Interviewer: The target is an ArnR1-like winged helix-turn-helix domain-containing protein from Metallosphaera: MKSRRTSIEIVADILEVVSSGSGSKSSVMKNANLSEGLAGKYLDILRSKGLIDYVEGSYKLTEKGRQMLANFREIRKLELRLNELLNSTISQLS

The starting antibody Fv, numbered sequentially along each chain, is: VH: QVQLKESGPGLVAPSQSLSITCTVSGFVLTSYNDNWIRQPPGKGLEWLGMIESDGSTTYNSALKSRLSITKDNSKSQVFLKMNSLQTDDTARYYCARVVAGLFFRHEFVYWGQGTLVTVSA VL: DIQMTQTTSSLSASLGDRVTISCRASHDIYGELNWYQQKPDGTLKLLIYYADYLMSGVPSRFSGSGSGTDYSLTISNLEQEDVATYFCQQGRSSPVTFGGGTKLEIK

Predicted complex (target, then binder):
């Protein structure tokens, strides 16, 4: 129920887990709350896009993967600020 | 500007049920989740659960058997019901709003002032 | 469940001081750490989200840092209005959990 994440959210969660050094498939399943099938699907996609590499039994972020994670973190900051501005501006009309 | 205000009974006898209403005023264009959080006197904060804009609920598993969160969108109200109260349920009860977006979020951006509920014989 | 620990329950400092409040998670929370200020009247306000991003309207003397399991809130140039209790909160996993709080007083 509360695990109904978009594909973007799942990607961001996986990149976070891999960035912390927990890059085995089992660690991604545990720490990003994914079934084996979904973890495999997304890890394959991320590897095929050059965002992660598989090195000695674990996944690591590439430079492209680190940049994407940095962008997701910035988007989270900006999204909250956008919502604050929207709400404060609209509240002046009511 | 979004404002939240809790309204509750103040004093409740043990074994009775608690009902608290959170009334939300102000216009919000974005998705949101409304949460209940409590604070026993002199102690820390405990998350109780949440309700999403579509009515989906999530509860703290330690309290799930005693909790019910519902809402009435037409009145902009969220309701907390807690059964089988004991004296250690004495606390200030807060409602708080998370503003959701592309990412599911857990930042409590808007808070009510809280309402004190005392459970005493 | 992820437990959040604020080892220091109260803290006393002078106006103009720099203070640091620590928060530790029992598991990696991947930077999903928020800080709240609770004024003596019970009013709560979000100060910092995602470890180090300041909410708009929060004075720049507040800053957050940390990663993994270890996080901190720093208040530089302490002012009288900063008298409050400060809570950390993890947003990584359900249930959402808070630290026990650190009460800041000015001597």
């Amino acid at each position: 129920m509360k695990s109904r994440r978009t594909s973007i959210e799942i990607v961001a969660d996986i990149l976070e887990v891999v960035s912390s050094g927990s890059g085995s498939k089992s660690s991604v399943m545990k720490n990003a709350n994914l079934s084996e099938g979904l973890a495999g699907k997304y890890l394959d996609i991320l590897r095929s896009k050059g965002l992660i590499d598989y090195v000695e039994g674990s996944y690591k972020l590439t430079e492209k993967g680190r940049q994407m994670l940095a962008n997701f973190r910035e988007i989270r900051k900006l999204e909250l600020r956008l919502n604050e501005l929207l709400n404060s501006t609209i509240s002046q009309l009511s | 500007q979004v404002q939240l205000k809790e309204s509750g009974p103040g004093l409740v006898a043990p074994s009775q049920s608690l009902s608290i209403t959170c009334t939300v005023s102000g216009f919000v264009l974005t998705s949101y989740n409304d949460n209940w959080i409590r604070q026993p006197p002199g102690k820390g904060l405990e998350w109780l659960g949440m309700i999403e804009s579509d009515g989906s609920t999530t509860y703290n598993s330690a309290l799930k058997s005693r909790l019910s969160i519902t809402k009435d969108n037409s009145k902009s109200q969220v309701f907390l019901k807690m059964n089988s109260l004991q004296t250690d349920d004495t606390a200030r009860y807060y409602c708080a709003r998370v503003v959701a977006g592309l990412f599911f979020r857990h930042e409590f951006v808007y808070w009510g002032q809280g309402t004190l509920v005392t459970v005493s014989a | 469940d992820i437990q959040m620990t604020q080892t220091t329950s109260s803290l006393s400092a002078s106006l103009g001081d720099r203070v640091t409040i620590s928060c530790r998670a029992s598991h990696d929370i991947y930077g999903e750490l928020n800080w709240y200020q609770q004024k003596p009247d019970g009013t709560l306000k979000l100060l910092i989200y995602y470890a180090d991003y300041l909410m708009s309207g929060v004075p720049s003397r507040f800053s957050g840092s940390g990663s993994g399991t270890d996080y901190s809130l720093t208040i530089s140039n302490l002012e009288q209005e900063d008298v409050a209790t400060y809570f950390c909160q993890q947003g990584r996993s359900s249930p959402v959990t808070f630290g026990g709080g650190t009460k800041l007083e000015i001597k």

Designer: Every structure and binding outcome here comes from computation rather than experiment.

Interviewer: Heavy-chain Phe103 packs against target Glu9, Ala12, Phe72, Ile75 and Arg76. Does p.Phe103Arg leave predicted affinity intact?

Designer: No, it drops sharply, and the complex cannot be modelled reliably. A flexible, charged side chain probably suits this partly hydrophobic pocket poorly.

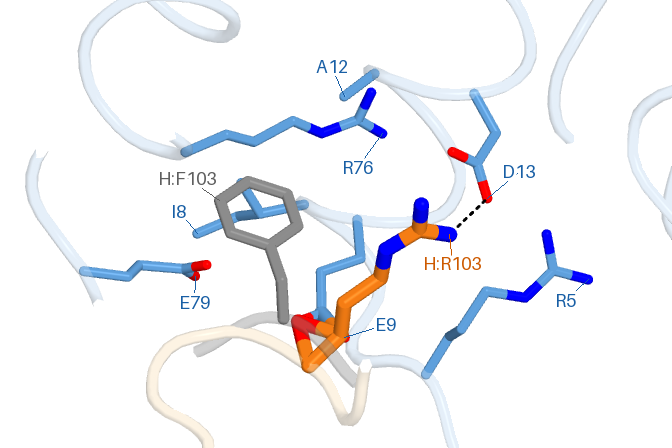
Heavy-chain p.Phe103Arg, old side chain gray and new orange, with target residues including Glu9, Ala12 and Arg76 in blue. The close-ups each come from a single predicted structure, whose polar contacts are dashed; the text counts only contacts that most of the models share.

Interviewer: Heavy-chain Ser56 has no persistent target contact. Is p.Ser56Asp bad news for predicted binding?

Designer: No, it's neutral. Aspartate finds no partner either, so the template, our best design so far, stays.

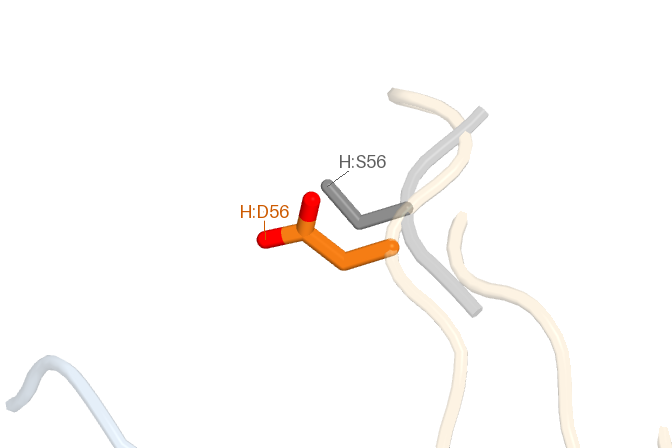
Heavy-chain p.Ser56Asp, with no target residue close enough to draw.

Interviewer: Light-chain Tyr50 hydrogen-bonds to target Glu16 and rests against Arg73 and Arg76. Does p.Tyr50Leu impair modelled binding?

Designer: No, it improves it, and this mutant becomes the template. Leucine keeps only the Arg76 contact, while light-chain Glu32 now also meets that arginine. The smaller side chain may let its neighbour approach.

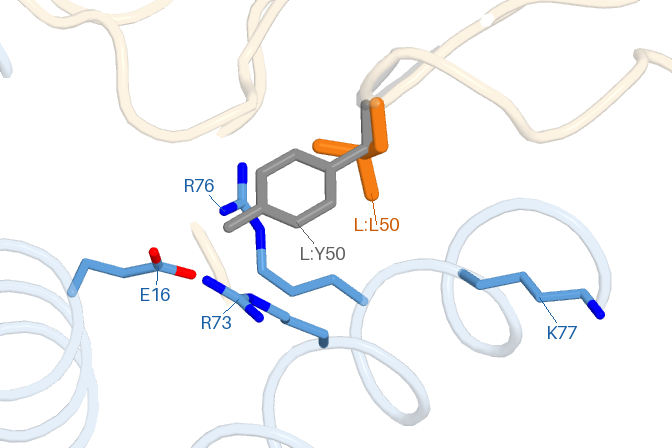
Light-chain p.Tyr50Leu near target Glu16, Arg73 and Arg76.

Interviewer: Heavy-chain Val99 touches target Asn83, heavy-chain Phe104 hydrogen-bonds to Glu9 through its backbone, and light-chain Tyr53 lies against Lys77. Any predicted penalty from heavy-chain p.Val99Gly + p.Phe104Leu with light-chain p.Tyr53Arg?

Designer: Yes, a large one. Glycine only grazes target Asn83, leucine meets Arg76, Glu79 and Leu80, and arginine pairs with Glu74. The binder shifts, and heavy-chain Arg105 loses its bonds to target Arg76 and Glu79. That may matter, but no substitution can be blamed individually.

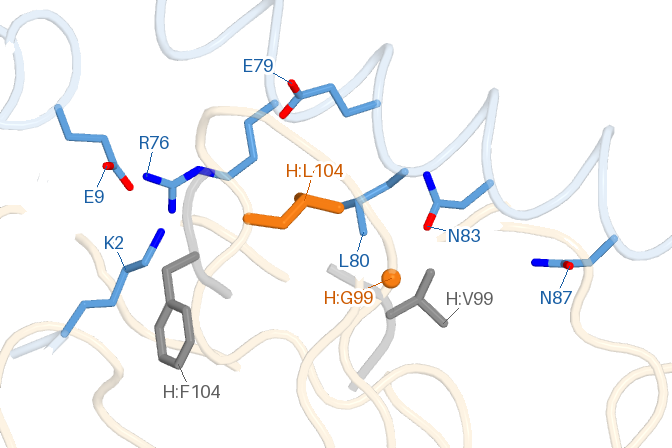
Heavy-chain p.Val99Gly + p.Phe104Leu near target Arg76, Glu79, Leu80 and Asn83.

Interviewer: Heavy-chain Val28 grazes target Asn87. Light-chain Tyr30 covers Glu16, Val17 and Ser20, while light-chain Tyr49 packs against Lys77 and Leu80 and hydrogen-bonds to Lys77's backbone. Is predicted binding lost with heavy-chain p.Val28Met and light-chain p.Tyr30Met + p.Tyr49Gly?

Designer: No, it's roughly preserved, and the template stays. Met28 still skims target Asn87, and Met30 keeps Glu16 and Val17. Gly49 hardly reaches target Leu80, but light-chain Leu50 and Tyr53 now pack there, perhaps compensating.

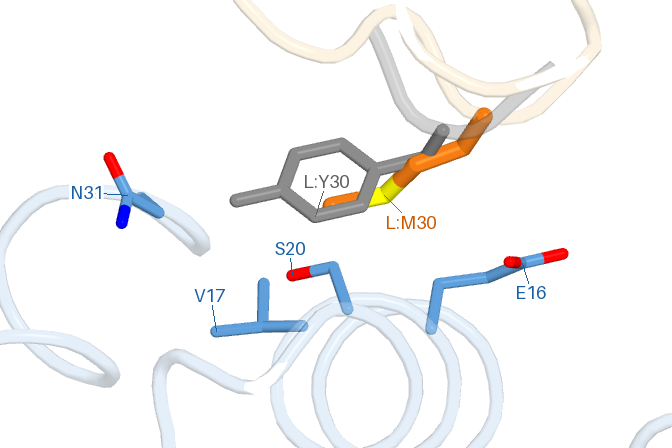
Light-chain p.Tyr30Met near target Glu16, Val17 and Ser20.

Interviewer: Heavy-chain Phe103 sits against target Glu9, Ala12, Phe72 and Arg76. Does p.Phe103His retain, exceed or fall short of the template's predicted binding?

Designer: It falls far short, with no trustworthy pose. Histidine is aromatic but smaller and more polar, so the pocket seems to need a hydrophobic ring.

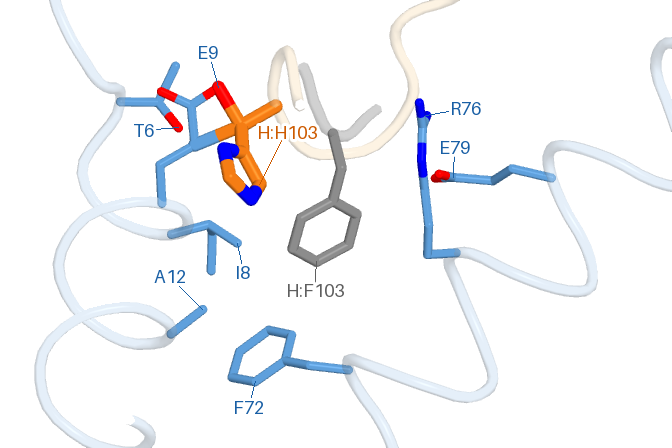
Heavy-chain p.Phe103His near target Glu9, Ala12, Phe72 and Arg76.

Interviewer: Light-chain Tyr30 lies across target Glu16, Val17 and Ser20. Does p.Tyr30Lys leave predicted affinity intact?

Designer: No, it drops steeply, and the binder's placement becomes uncertain. Lysine could in principle pair with target Glu16, but covering this patch apparently matters more.

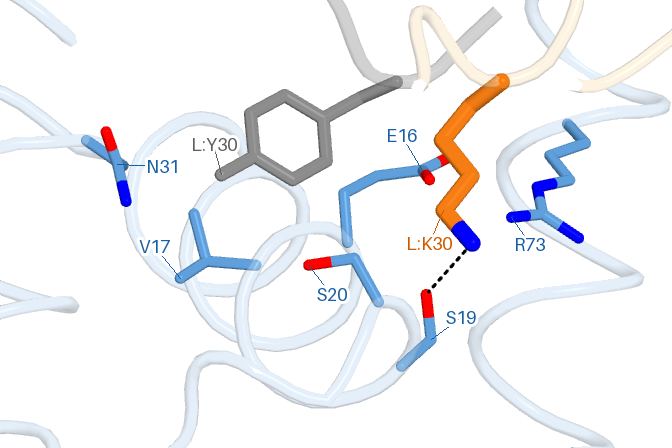
Light-chain p.Tyr30Lys near target Glu16, Val17 and Ser20.

Interviewer: Heavy-chain Arg105 forms a salt bridge with target Glu79 and hydrogen-bonds to Arg76's backbone, close to that residue's positive charge. Is p.Arg105Lys bad news for modelled binding?

Designer: Yes, it suffers badly. Lysine loses both bonds yet stays beside target Arg76. Arginine's longer, forked end probably bridges partners that a single amine cannot.

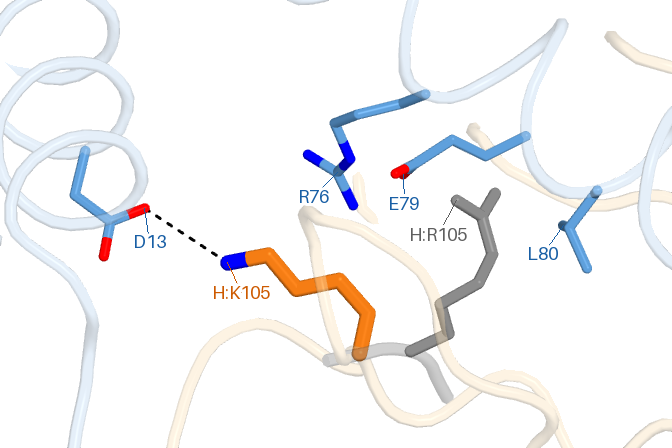
Heavy-chain p.Arg105Lys near target Arg76 and Glu79.

Interviewer: Heavy-chain Asn33 and Thr58 have no lasting contacts, and light-chain Leu50 touches target Arg76. Does heavy-chain p.Asn33Tyr + p.Thr58Ser with light-chain p.Leu50Tyr impair predicted binding?

Designer: No, it improves it, and all three enter the template. The restored tyrosine packs against target Arg73 and Arg76, while Tyr33 and Ser58 have no firm partners. Heavy-chain Thr30 and the Val99 backbone gain hydrogen bonds to target Asn83 and Arg76 respectively, though heavy-chain Arg105 loses its bonds to Arg76 and Glu79. Credit can't be divided, especially as leucine previously beat tyrosine here.

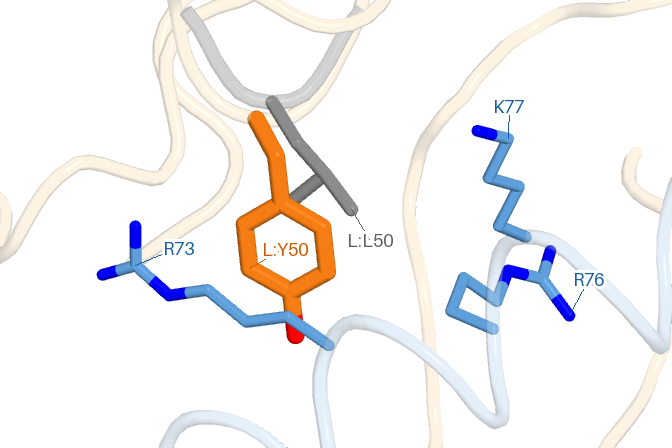
Light-chain p.Leu50Tyr near target Arg73, Arg76 and Lys77.

Interviewer: Light-chain Tyr30 still covers its patch, and its backbone now hydrogen-bonds to target Arg73. Any predicted penalty from p.Tyr30Arg?

Designer: Yes, a heavy one. Arginine forms a salt bridge with target Glu16 but abandons Val17, Ser20 and Arg73. The charge pair seems a poor exchange for the ring's packing.

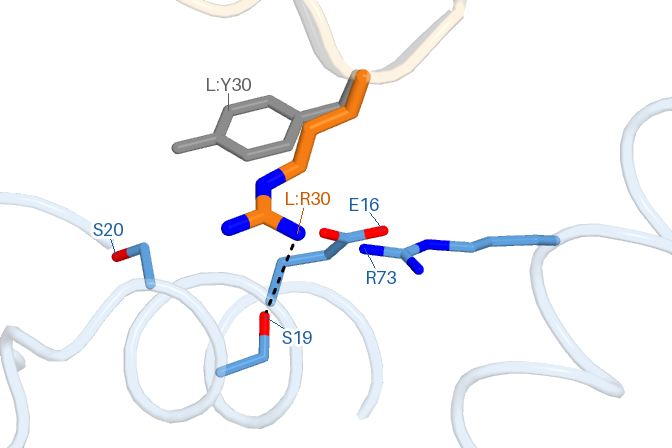
Light-chain p.Tyr30Arg near target Glu16, Ser20 and Arg73, with the old binder overlaid on the new pose.

Interviewer: Light-chain Glu32 currently has no stable contact. Is predicted binding lost with p.Glu32Asn?

Designer: No, it's gained, making this the template. Asparagine hydrogen-bonds to target Glu16, plausibly replacing repulsion between acids with a neutral donor. Heavy-chain Tyr33 and Met50 also gain packing against target Lys2, and Met50 against Met1, though heavy-chain Phe103 releases Ile8 and Ala12.

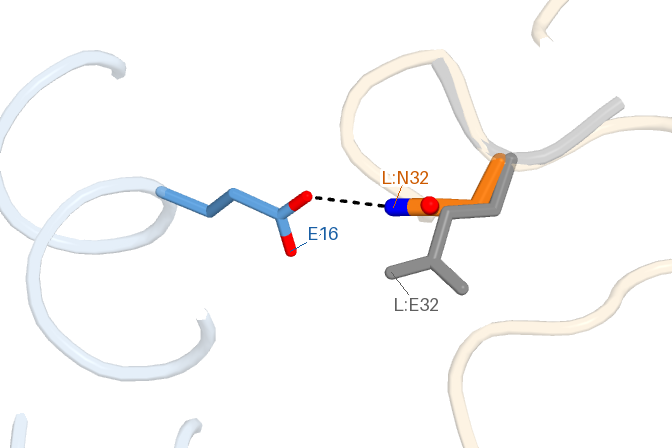
Light-chain p.Glu32Asn beside target Glu16.

Interviewer: Light-chain Arg92 pairs with target Glu16, packs against Asp13 and hydrogen-bonds to the Asp13 and Asn31 backbones. Does p.Arg92Tyr retain, exceed or fall short of the template's computed binding?

Designer: It falls far short. Tyrosine keeps only the bond to target Asn31, and heavy-chain packing against Lys2 weakens. This acidic patch probably favors a positive charge.

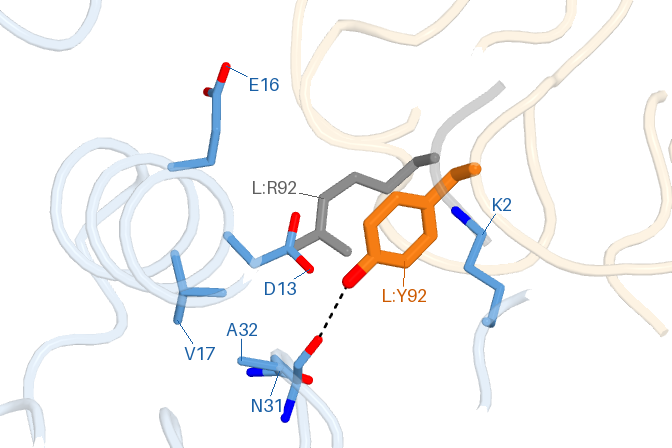
Light-chain p.Arg92Tyr near target Asp13, Glu16 and Asn31.

Interviewer: Heavy-chain Phe27 touches target Ile90, light-chain Tyr30 covers Glu16, Val17 and Ser20, and light-chain Ser94 touches Met1. Does heavy-chain p.Phe27Pro with light-chain p.Tyr30Asp + p.Ser94Gly leave predicted affinity intact?

Designer: No, it drops greatly. Proline keeps target Ile90, but glycine loses Met1. Aspartate bonds to target Ser19 and Arg73, yet leaves Val17 and sits near the like-charged Glu16. Any of the substitutions could contribute.

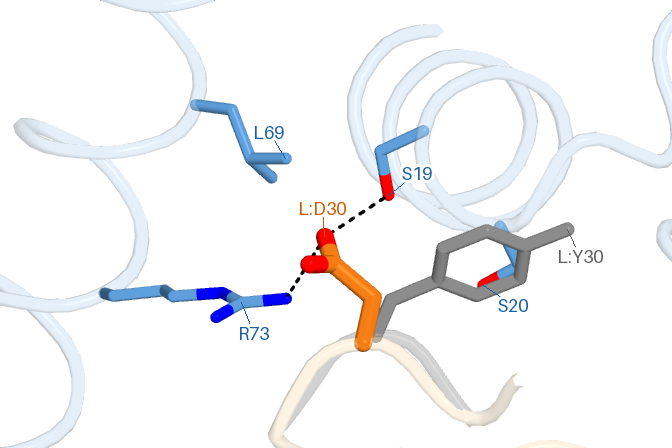
Light-chain p.Tyr30Asp near target Ser19, Ser20 and Arg73, with the old binder superimposed on the new pose.

Interviewer: Is light-chain p.Tyr30Gln, replacing that same ring, bad news for predicted binding?

Designer: Yes, it suffers greatly. Glutamine touches target Glu16 and makes a backbone bond to Arg73, but loses Val17 and Ser20. So the difficulty seems to extend to uncharged polar side chains.

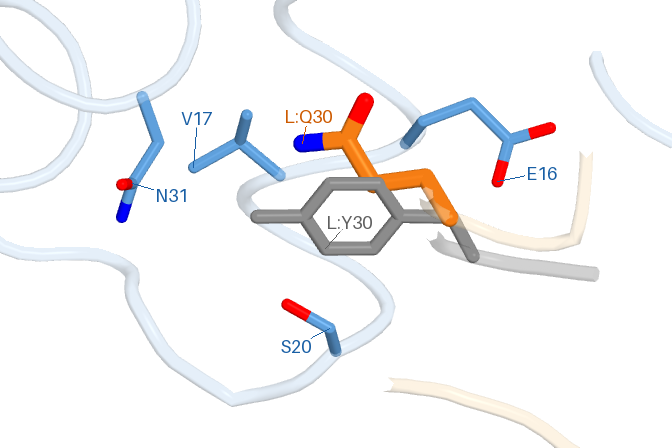
Light-chain p.Tyr30Gln near target Glu16, Val17 and Ser20.

Interviewer: Heavy-chain Phe104 now packs against target Lys2. Does p.Phe104His impair modelled binding?

Designer: Yes, severely. Histidine instead touches target Arg5 and hydrogen-bonds to Glu9, while heavy-chain Tyr33 and Met50 also release Lys2. Phenylalanine may help hold the cluster around that lysine together.

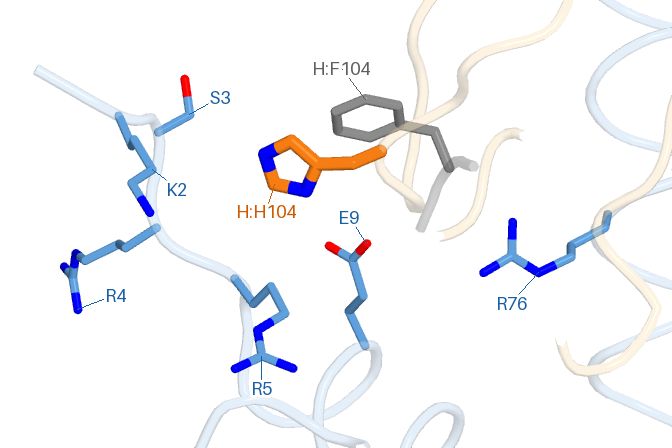
Heavy-chain p.Phe104His near target Lys2, Arg5 and Glu9.

Interviewer: Heavy-chain Leu29 touches target Leu86 and Ile90, heavy-chain His106 packs against Met1 and hydrogen-bonds to its backbone, and light-chain Tyr30 covers its usual patch. Any predicted penalty from heavy-chain p.Leu29Phe + p.His106Phe with light-chain p.Tyr30Leu?

Designer: Yes, a clear one. Phe29 loses target Ile90, Phe106 keeps the Met1 packing without the bond, and Leu30 keeps Glu16 and Val17 but not Ser20. Each gives something up, so the cost may be shared.

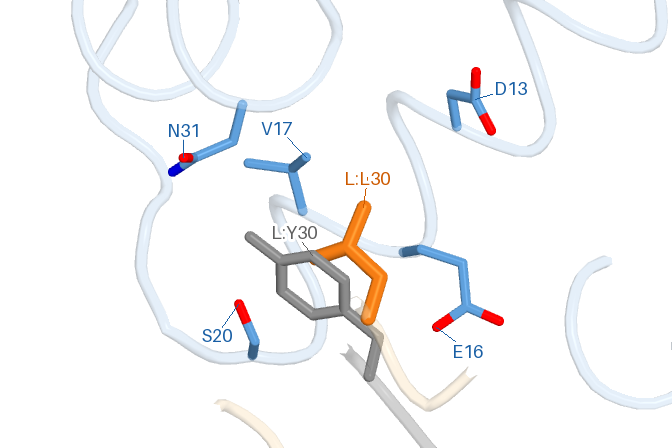
Light-chain p.Tyr30Leu near target Glu16, Val17 and Ser20.

Interviewer: With Asn32 now beside it, light-chain Tyr30 still spans target Glu16, Val17 and Ser20. Is predicted binding lost with p.Tyr30Arg on this template?

Designer: Yes, it declines sharply again. Arginine touches target Glu16 and Val17 without a salt bridge, and heavy-chain contacts with Met1 and Lys2 thin out. Merely reaching Val17 is apparently insufficient for a charged side chain.

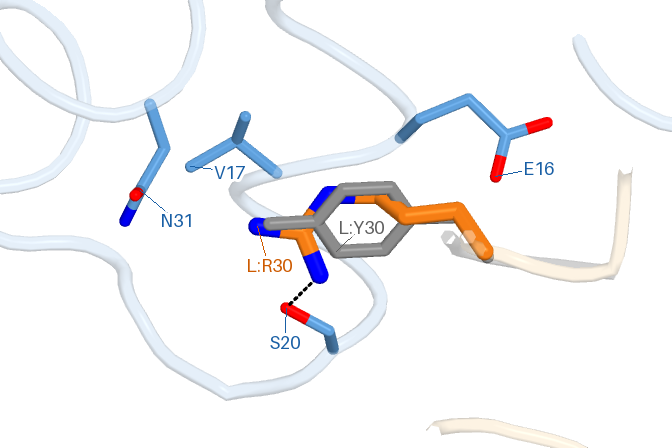
Light-chain p.Tyr30Arg near target Glu16, Val17 and Ser20.

Interviewer: Light-chain Tyr53 rests against target Arg73 and Lys77. Does p.Tyr53Arg retain, exceed or fall short of the template's predicted binding?

Designer: It falls far short. Arginine only brushes target Arg73, Glu74 and Lys77. A ring can lie along those basic side chains, whereas another positive charge is probably repelled.

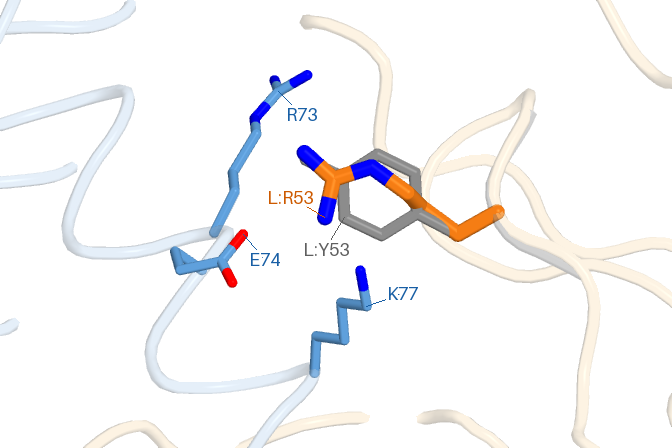
Light-chain p.Tyr53Arg near target Arg73, Glu74 and Lys77.

Interviewer: Which design is best overall?

Designer: The one carrying heavy-chain p.Asn33Tyr + p.Thr58Ser and light-chain p.Glu32Asn, with light-chain Tyr50 restored. It is confidently modelled and predicted to bind far better than the start: VH: QVQLKESGPGLVAPSQSLSITCTVSGFVLTSYYDNWIRQPPGKGLEWLGMIESDGSTSYNSALKSRLSITKDNSKSQVFLKMNSLQTDDTARYYCARVVAGLFFRHEFVYWGQGTLVTVSA VL: DIQMTQTTSSLSASLGDRVTISCRASHDIYGNLNWYQQKPDGTLKLLIYYADYLMSGVPSRFSGSGSGTDYSLTISNLEQEDVATYFCQQGRSSPVTFGGGTKLEIK

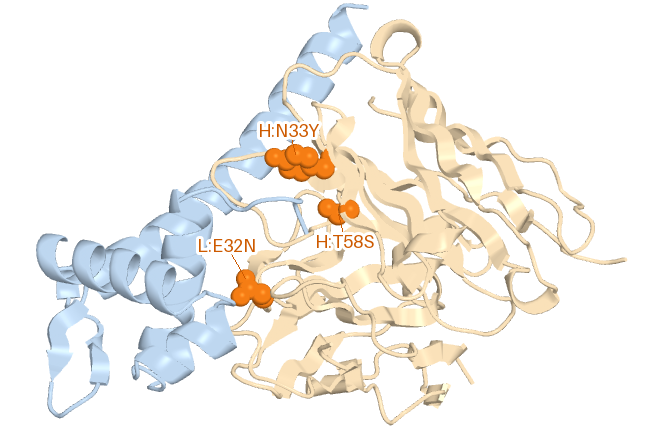
The whole final complex, target pale blue and binder pale orange, with side chains that differ from the start as orange spheres.

Interviewer: What does this target want from a binder?

Designer: The predictions favor aromatic packing: heavy-chain Phe103 against target Glu9 and Phe72, light-chain Tyr30 across Glu16, Val17 and Ser20, and light-chain Tyr53 along Arg73 and Lys77. Light-chain position 50 is more flexible, accepting leucine or tyrosine depending on context.

At target Asp13 and Glu16, they favor light-chain Arg92 and heavy-chain Arg105, which ends up there, plus a neutral donor at light-chain position 32. Heavy-chain Tyr33, Met50 and Phe104 gather around target Lys2, a cluster that loosens in several mutants predicted to bind worse. Heavy-chain Phe27 and Leu29 cover target Ile90, though neither is changed alone.

They disfavor swapping the rings at heavy-chain 103 and 104 or light-chain 30 and 53 for polar or charged side chains, even where a new bond forms. They also disfavor lysine at heavy-chain 105, tyrosine at light-chain 92, and an acid beside target Glu16.